Scientist: The target is a Fur family transcriptional regulator from a Clostridiales bacterium, possibly just one domain of it, and the binder is a 91-residue minibinder.

Target: MASYDSIQKKALIDYMRRHDERPLTIDEIVTGLTAEAQTGNYIAPGKSTVYRLMTKLVEGGSVKRFVRGNSRQFLYQITDGDKCHLHFHLKCDVCGRLYHMDEEISRSIAEIIGQKNGFTIDRDETTFYGRCRACKKSDVNV

Starting binder: GLFEDLRRSAEEALRRTLDGEFNDDEMSVWMWDQMKRIERRYGVDFPDDLKDDLYDVLFNLAADKGLSREQKRARLRAFMRRAEREYDRRQ

Co-folded model of the target and the binder:
């Protein structure tokens, strides 16, 4: 059984992945998690827990921390490196190259499957196989 | 010692926050950095639940509007004594 801390950490990471279009303050994150918990039937992490987990995520490189102008307010955003967990992977059967599916498209596909099939796809362990543009051009003449 | 350094850092984090020198973000970052420095100095890794509880105590005391500064300091020192006993028990 996952520990309470593991569940809250996952909720925080998933929230930040869903809301990665701009950096967020801790207050925004806590408020958003609390609102989603009320509709999502789970216990939201409190402010102290979010600060601790966020600091650990920044140390580990999963989250970038920014300082907001003259307000000294910090902003947080999932890093490009950790955003690999936001993408499905595309692998070319011909050249073997591995590509990241567009982030927005990946999110939309995962949401649709979740809504329509009641199934949560693990994006970082899911790969679509096919042919990349370069190999499609050279190979598709068949 | 290990817990004397940790207690001193936690008390400073709280004091600077209550004085307005730190906001919550600055307190969080500074305290984390102090814990990492202490861990390096003594060659230990503080348990996650100790770090959780320390952050919980610091943020709750910093936000509290009913306790005096002396009461907050006393609460923090009491926590640190309990945390040290529990840490020593696990060793």
């Amino acid at each position: 059984m996952a520990s309470y801390d593991s569940i809250q950490k996952k909720a925080l990471i998933d929230y930040m992945r869903r809301h990665d279009e701009r950096p967020l303050t801790i207050d925004e994150i806590v408020t958003g998690l609390t609102a989603e918990a009320q509709t999502g039937n789970y216990i939201a992490p409190g402010k102290s827990t979010v600060y601790r987990l966020m600091t650990k995520l920044v140390e580990g490189g999963s989250v970038k921390r920014f300082v907001r102008g003259n307000s000294r307010q910090f902003l947080y955003q999932i890093t490009d490196g950790d955003k690999c967990h936001l993408h499905f992977h595309l692998k070319c059967d011909v050249c073997g190259r591995l590509y990241h599916m567009d982030e927005e498209i990946s999110r939309s596909i995962a949401e649709i499957i979740g809504q329509k099939n009641g199934f949560t796809i693990d994006r970082d362990e899911t790969t679509f196989y096919g042919r990349c543009r370069a190999c499609k051009k050279s190979d598709v003449n068949v | 010692g290990l817990f004397e350094d940790l207690r001193r850092s936690a008390e400073e984090a709280l004091r600077r926050t209550l004085d307005g020198e730190f906001n919550d973000d600055e307190m969080s970052v500074w305290m984390w950095d102090q814990m990492k420095r202490i861990e390096r100095r003594y060659g230990v890794d503080f348990p996650d639940d100790l770090k959780d509880d320390l952050y919980d105590v610091l943020f709750n005391l910093a936000a509290d509007k009913g306790l005096s500064r002396e009461q907050k300091r006393a609460r923090l020192r009491a926590f640190m004594r309990r945390a040290e006993r529990e840490y020593d028990r696990r060793q």

Where is the site?

Colleague: It spans a helical stretch of the target from Lys47 to Glu59, strand residue Arg65, and a loop carrying Arg72 and Phe74. The binder meets it with its second and third helices and a loop. All structures and outcomes here are computed, with no experimental check. Each mutant is built on and compared with the incumbent, the best binder so far.

Scientist: I need a binder at least as good as the incumbent. Does Glu26Ala + Ser28Lys clear that bar?

Colleague: No, it is predicted to fall far short, with no reliable pose. Glu26 salt-bridges target Arg72 and lies against Phe74, while Ser28 touches target Tyr51 and hydrogen-bonds to Thr55. Removing an acid and adding a base may both suit this positively charged site poorly.

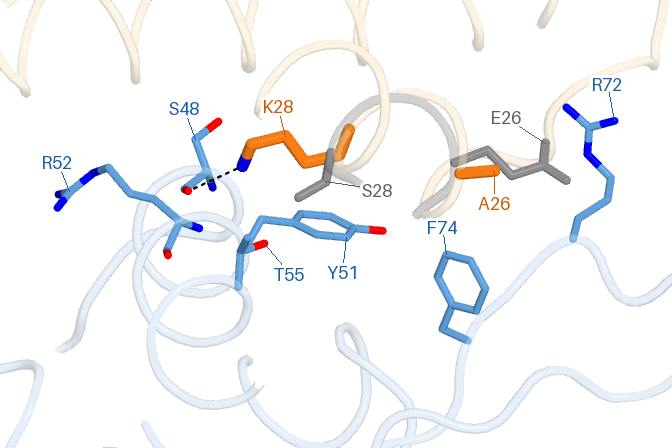
Glu26Ala + Ser28Lys near target Tyr51, Thr55, Arg72 and Phe74, with old side chains gray, new ones orange and target residues blue. Dashes in these pictures mark polar contacts in a single prediction; the description keeps to bonds found in a majority of the models.

Scientist: If we swap in Val29Leu, does the binder hold on any differently?

Colleague: Yes, it is predicted to hold better and becomes the incumbent. Both side chains rest on target Arg65 and Phe74, but the longer leucine may fill that space better. Binder Trp32 and Asp48 also gain contact with target Arg52, although Ser28 loses its hydrogen bond to target Thr55.

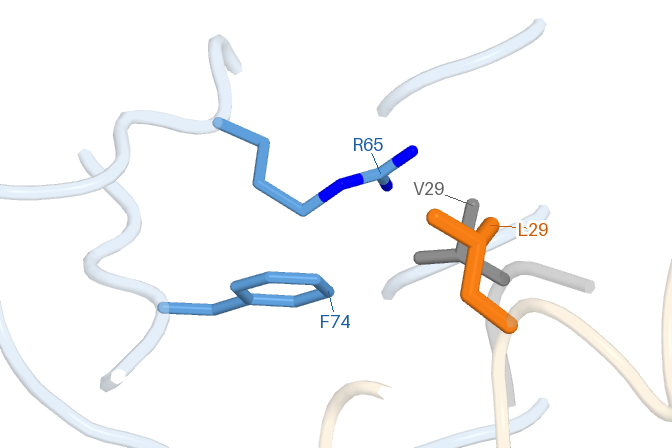
Val29Leu beside target Arg65 and Phe74.

Scientist: Should Asp25Glu + Asp56Glu be considered a downgrade?

Colleague: Yes, a large predicted downgrade. Glu25 keeps aspartate's hydrogen bond to the backbone of target Phe74 but loses the one to Tyr51. Glu56 only grazes target Ser48, which Asp56 hydrogen-bonds. The charges are unchanged, so extra length probably spoils the geometry at one or both positions.

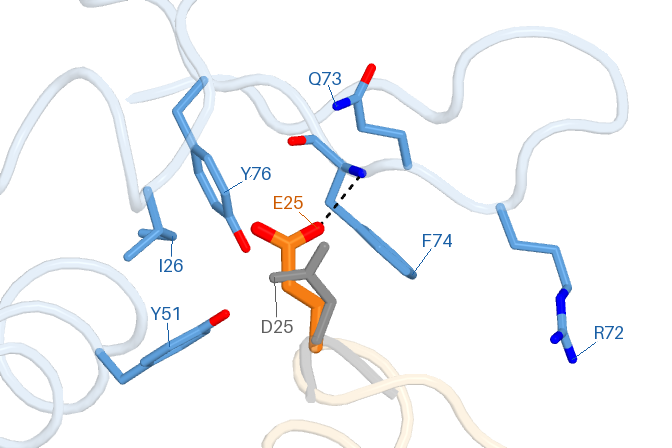
Asp25Glu near target Tyr51 and Phe74.

Scientist: Does Asp48Asn + Lys51Asn show enhanced affinity?

Colleague: Yes, predicted affinity is enhanced, and both mutations carry forward. Both positions still touch target Arg52. Asn48 gives up salt bridges to target Arg52 and Lys56 but avoids repulsion from Asp5, while Asn51 removes a positive charge beside that arginine. Either relief could explain the gain.

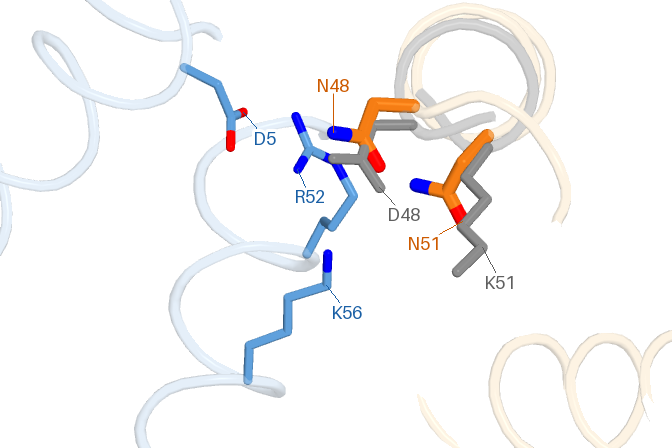
Asp48Asn + Lys51Asn near target Asp5, Arg52 and Lys56.

Scientist: Is Asp52Glu at least as good as the incumbent?

Colleague: No, it falls far short in the prediction. Glutamate keeps the hydrogen bond to target Thr49 and the salt bridge to Arg52, but loses contact with Ser48 and approaches the like-charged Asp5. The shorter acid seems to fit better.

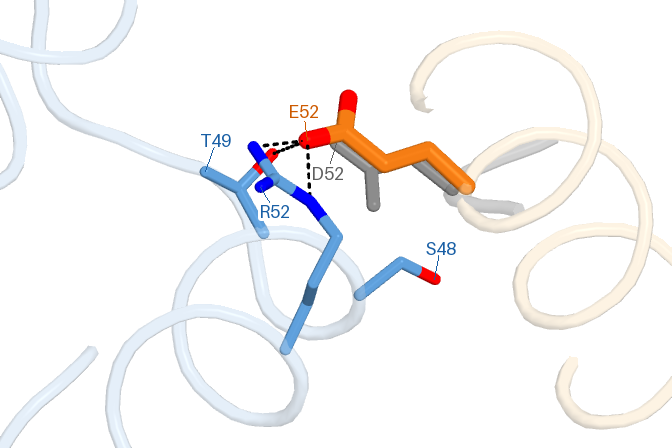
Asp52Glu near target Ser48, Thr49 and Arg52.

Scientist: Does Asp25Trp + Tyr55Gln change the binder's hold?

Colleague: Yes, it is predicted to lose hold badly, and its placement becomes uncertain. Tryptophan is much bulkier than Asp25 and lacks the carboxylate that suits target Tyr51 and the Phe74 backbone. Glutamine removes a ring lying against target Ser48. Either could be responsible.

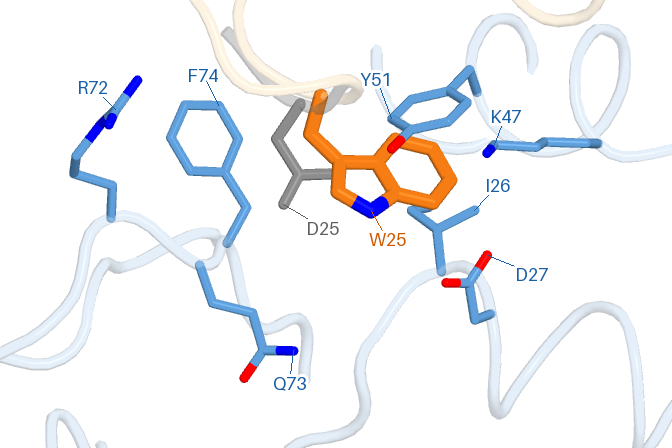
Asp25Trp, laid onto the earlier design's pose, near target Tyr51 and Phe74.

Scientist: Would Glu21Met + Asp25Ser count as a downgrade?

Colleague: Yes, a steep one by prediction, with no dependable pose. Glu21 hydrogen-bonds to target Arg72 through its backbone, which methionine could also do. That casts suspicion on Ser25, uncharged and perhaps too short to span target Tyr51 and Phe74, though it isn't isolated here.

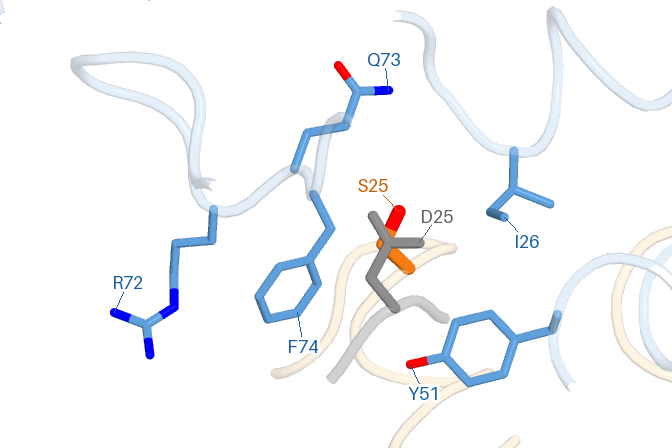
Asp25Ser near target Tyr51 and Phe74.

Scientist: Is affinity enhanced with Val57Ala?

Colleague: No, predicted affinity is comparable, and the incumbent stays. This third-helix position has no lasting target contact with either side chain.

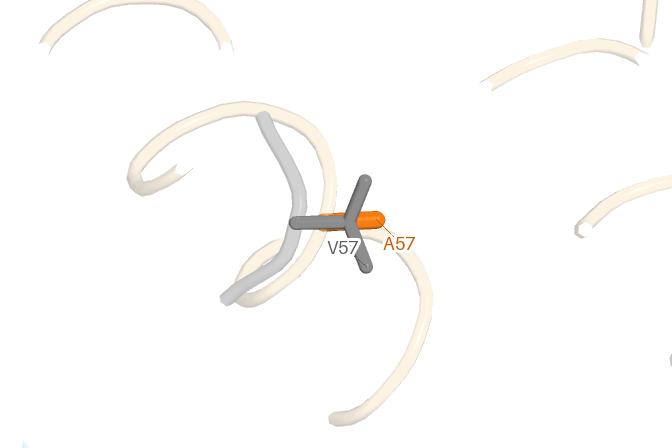
Val57Ala, with no target residue close enough to draw.

Scientist: Does Glu21Gln meet the incumbent's standard?

Colleague: Yes, it is predicted to match the incumbent, without replacing it. The loop's backbone hydrogen bond to target Arg72 survives, so the side-chain charge appears dispensable.

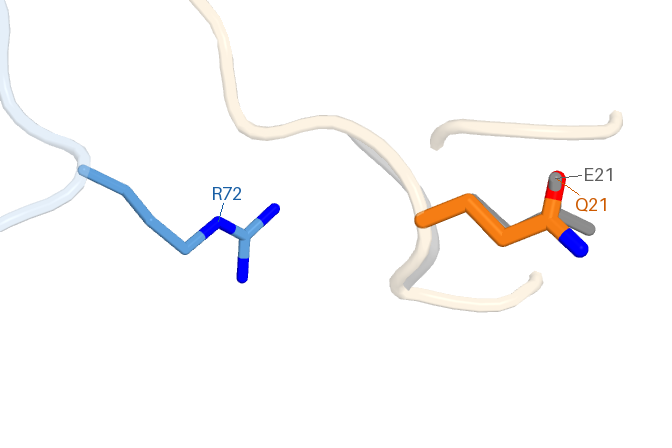
Glu21Gln beside target Arg72.

Scientist: With Asp25Phe + Asn51Thr, is the hold any different?

Colleague: Yes, the predicted hold is far weaker, and no convincing pose emerges. Phenylalanine cannot make Asp25's side-chain hydrogen bonds with the target, a plausible cause. Thr51 also alters a residue touching target Arg52, so the blame may be shared.

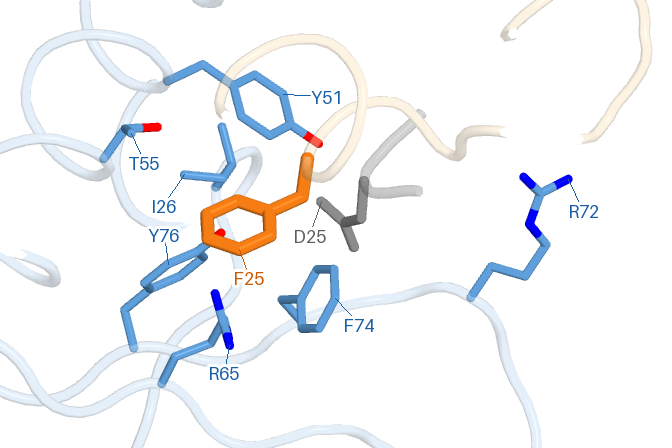
Asp25Phe near target Tyr51 and Phe74.

Scientist: Should we regard Glu26Asp + Asn48Glu as a downgrade?

Colleague: Yes, the predicted drop is large and the pose unresolved. The shorter Asp26 may struggle to reach target Arg72 and Phe74 as glutamate does. Glu48, replacing an amide against target Arg52, may restore repulsion from Asp5. Their effects can't be separated.

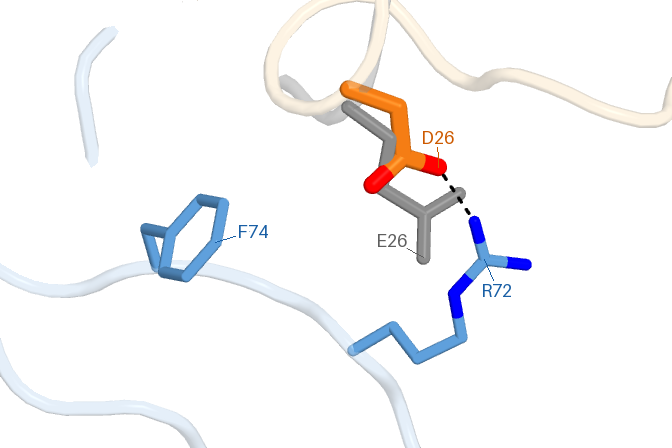
Glu26Asp near target Arg72 and Phe74.

Scientist: Does Asp25Leu + Phe59Leu improve affinity?

Colleague: No, predicted affinity is greatly diminished, without a trustworthy pose. Leu25 roughly keeps aspartate's shape but cannot accept hydrogen bonds through its side chain. Leu59 removes a ring that covers target Lys47, Ser48 and Tyr51. Both losses could matter.

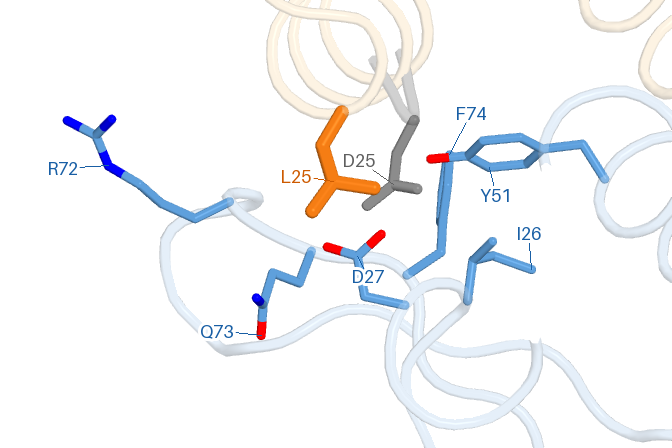
Asp25Leu near target Tyr51 and Phe74.

Scientist: Does Asp24Glu clear the incumbent's bar?

Colleague: Yes, it draws level in the prediction, so the incumbent stays. Either acid salt-bridges target Lys47. Glutamate packs less against that lysine and nears target Asp27, apparently at little cost.

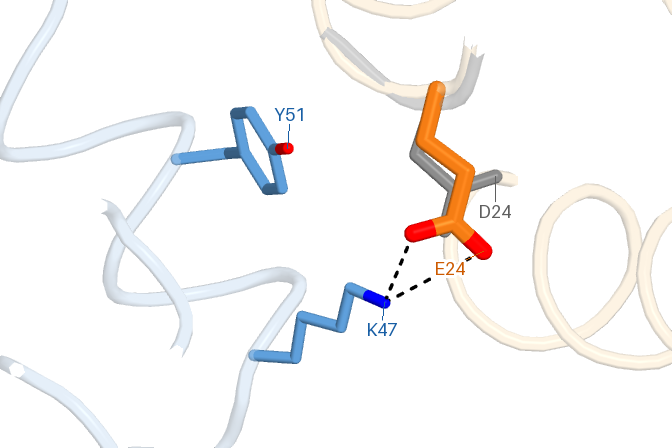
Asp24Glu near target Lys47 and Tyr51.

Scientist: If we introduce Ile38Leu + Asn51Ile, does the hold change?

Colleague: Yes, it is predicted to hold better, and this becomes the incumbent. Ile51 lies against target Arg52, as asparagine does, and may suit the arginine's hydrocarbon stem better. That arginine also gains a hydrogen bond from binder Asn48 and packing from Asp52. Position 38 makes no steady target contact before or after, but could contribute indirectly.

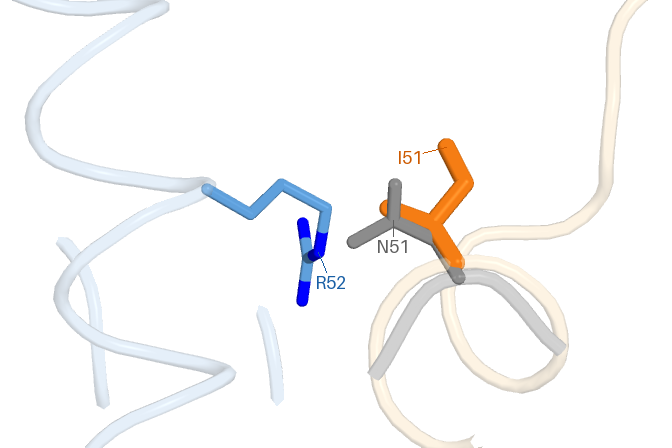
Asn51Ile beside target Arg52.

Scientist: Is Val57Ala + Glu70Ala a downgrade?

Colleague: No, essentially a lateral move by prediction, and it isn't kept. Neither position, in the third and fourth helices, engages the target steadily before or after. Binder Asp24 loses its packing against target Lys47 without evident harm.

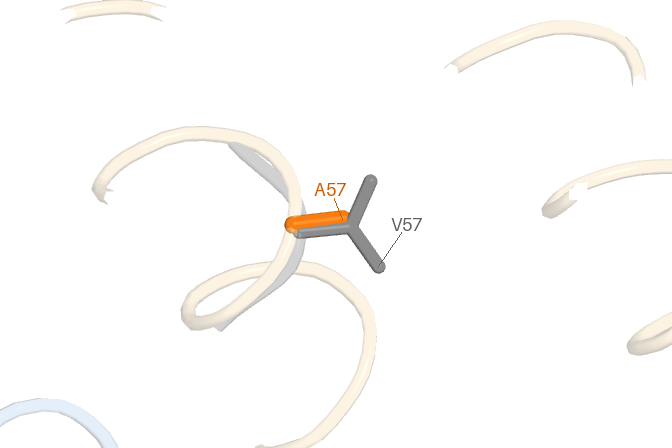
Val57Ala, with no target residue within drawing range.

Scientist: Does Ser28Ala + Val57Ala show enhanced affinity?

Colleague: Yes, predicted affinity is enhanced, and both mutations are kept. Ala57 still lacks steady target contact and makes little difference in earlier mutants, which points to Ala28. Ser28 no longer hydrogen-bonds to target Thr55, so a small, helix-favoring, nonpolar residue may sit better against Tyr51. No new contacts appear to explain the gain.

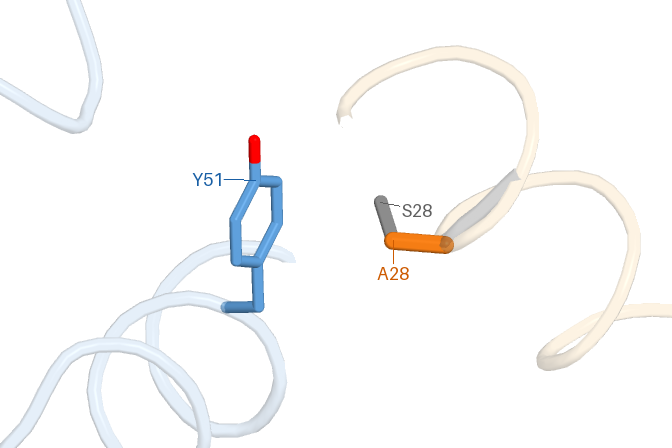
Ser28Ala beside target Tyr51.

Scientist: Is Ala28Glu + Asp56Gly at least the incumbent's equal?

Colleague: No, it is predicted to fall far short, with no settled pose. Glutamate puts bulk and charge against target Tyr51. Glycine removes the side chain that hydrogen-bonds to target Ser48 and may loosen the third helix. Either might account for it.

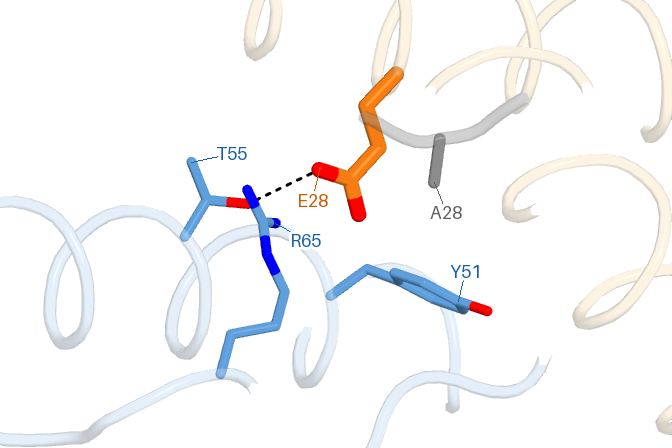
Ala28Glu near target Tyr51, Thr55 and Arg65.

Scientist: Which design comes out best overall?

Colleague: The one with Ser28Ala + Val29Leu + Ile38Leu + Asp48Asn + Lys51Ile + Val57Ala relative to the start. It is predicted to be far better than the starting binder, with a confidently modelled interface.

Final binder: GLFEDLRRSAEEALRRTLDGEFNDDEMALWMWDQMKRLERRYGVDFPNDLIDDLYDALFNLAADKGLSREQKRARLRAFMRRAEREYDRRQ

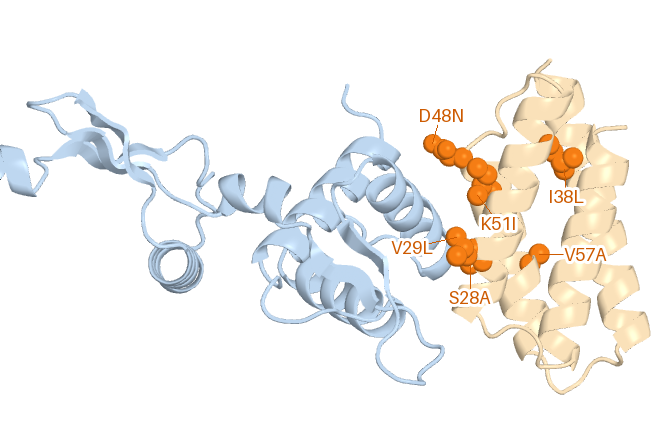
The final complex, with the target pale blue, the binder pale orange and side chains that differ from the start as orange spheres.

Scientist: So what does this target want from a binder?

Colleague: The predictions favor acids of the right length: binder Asp25 against target Tyr51 and the Phe74 backbone, Glu26 against Arg72, Asp52 against Thr49 and Arg52, and Asp56 against Ser48. Only Asp52 is changed on its own, but every mutant altering any of these fares far worse. Position 24 accepts either acid for target Lys47.

They also favor nonpolar packing, with a small Ala28 on target Tyr51 and a larger Leu29 on Arg65 and Phe74. Beside target Arg52, they prefer neutral Asn48 and Ile51 to the original charged pair. Binder Trp32 covers the target helix from Arg52 to Glu59, and Tyr55 and Phe59 flank target Tyr51, though none is varied alone.

The predictions argue against replacing Asp25, lengthening Asp52 and, less certainly, putting a long charged side chain at position 28 or an acid at 48, near target Asp5.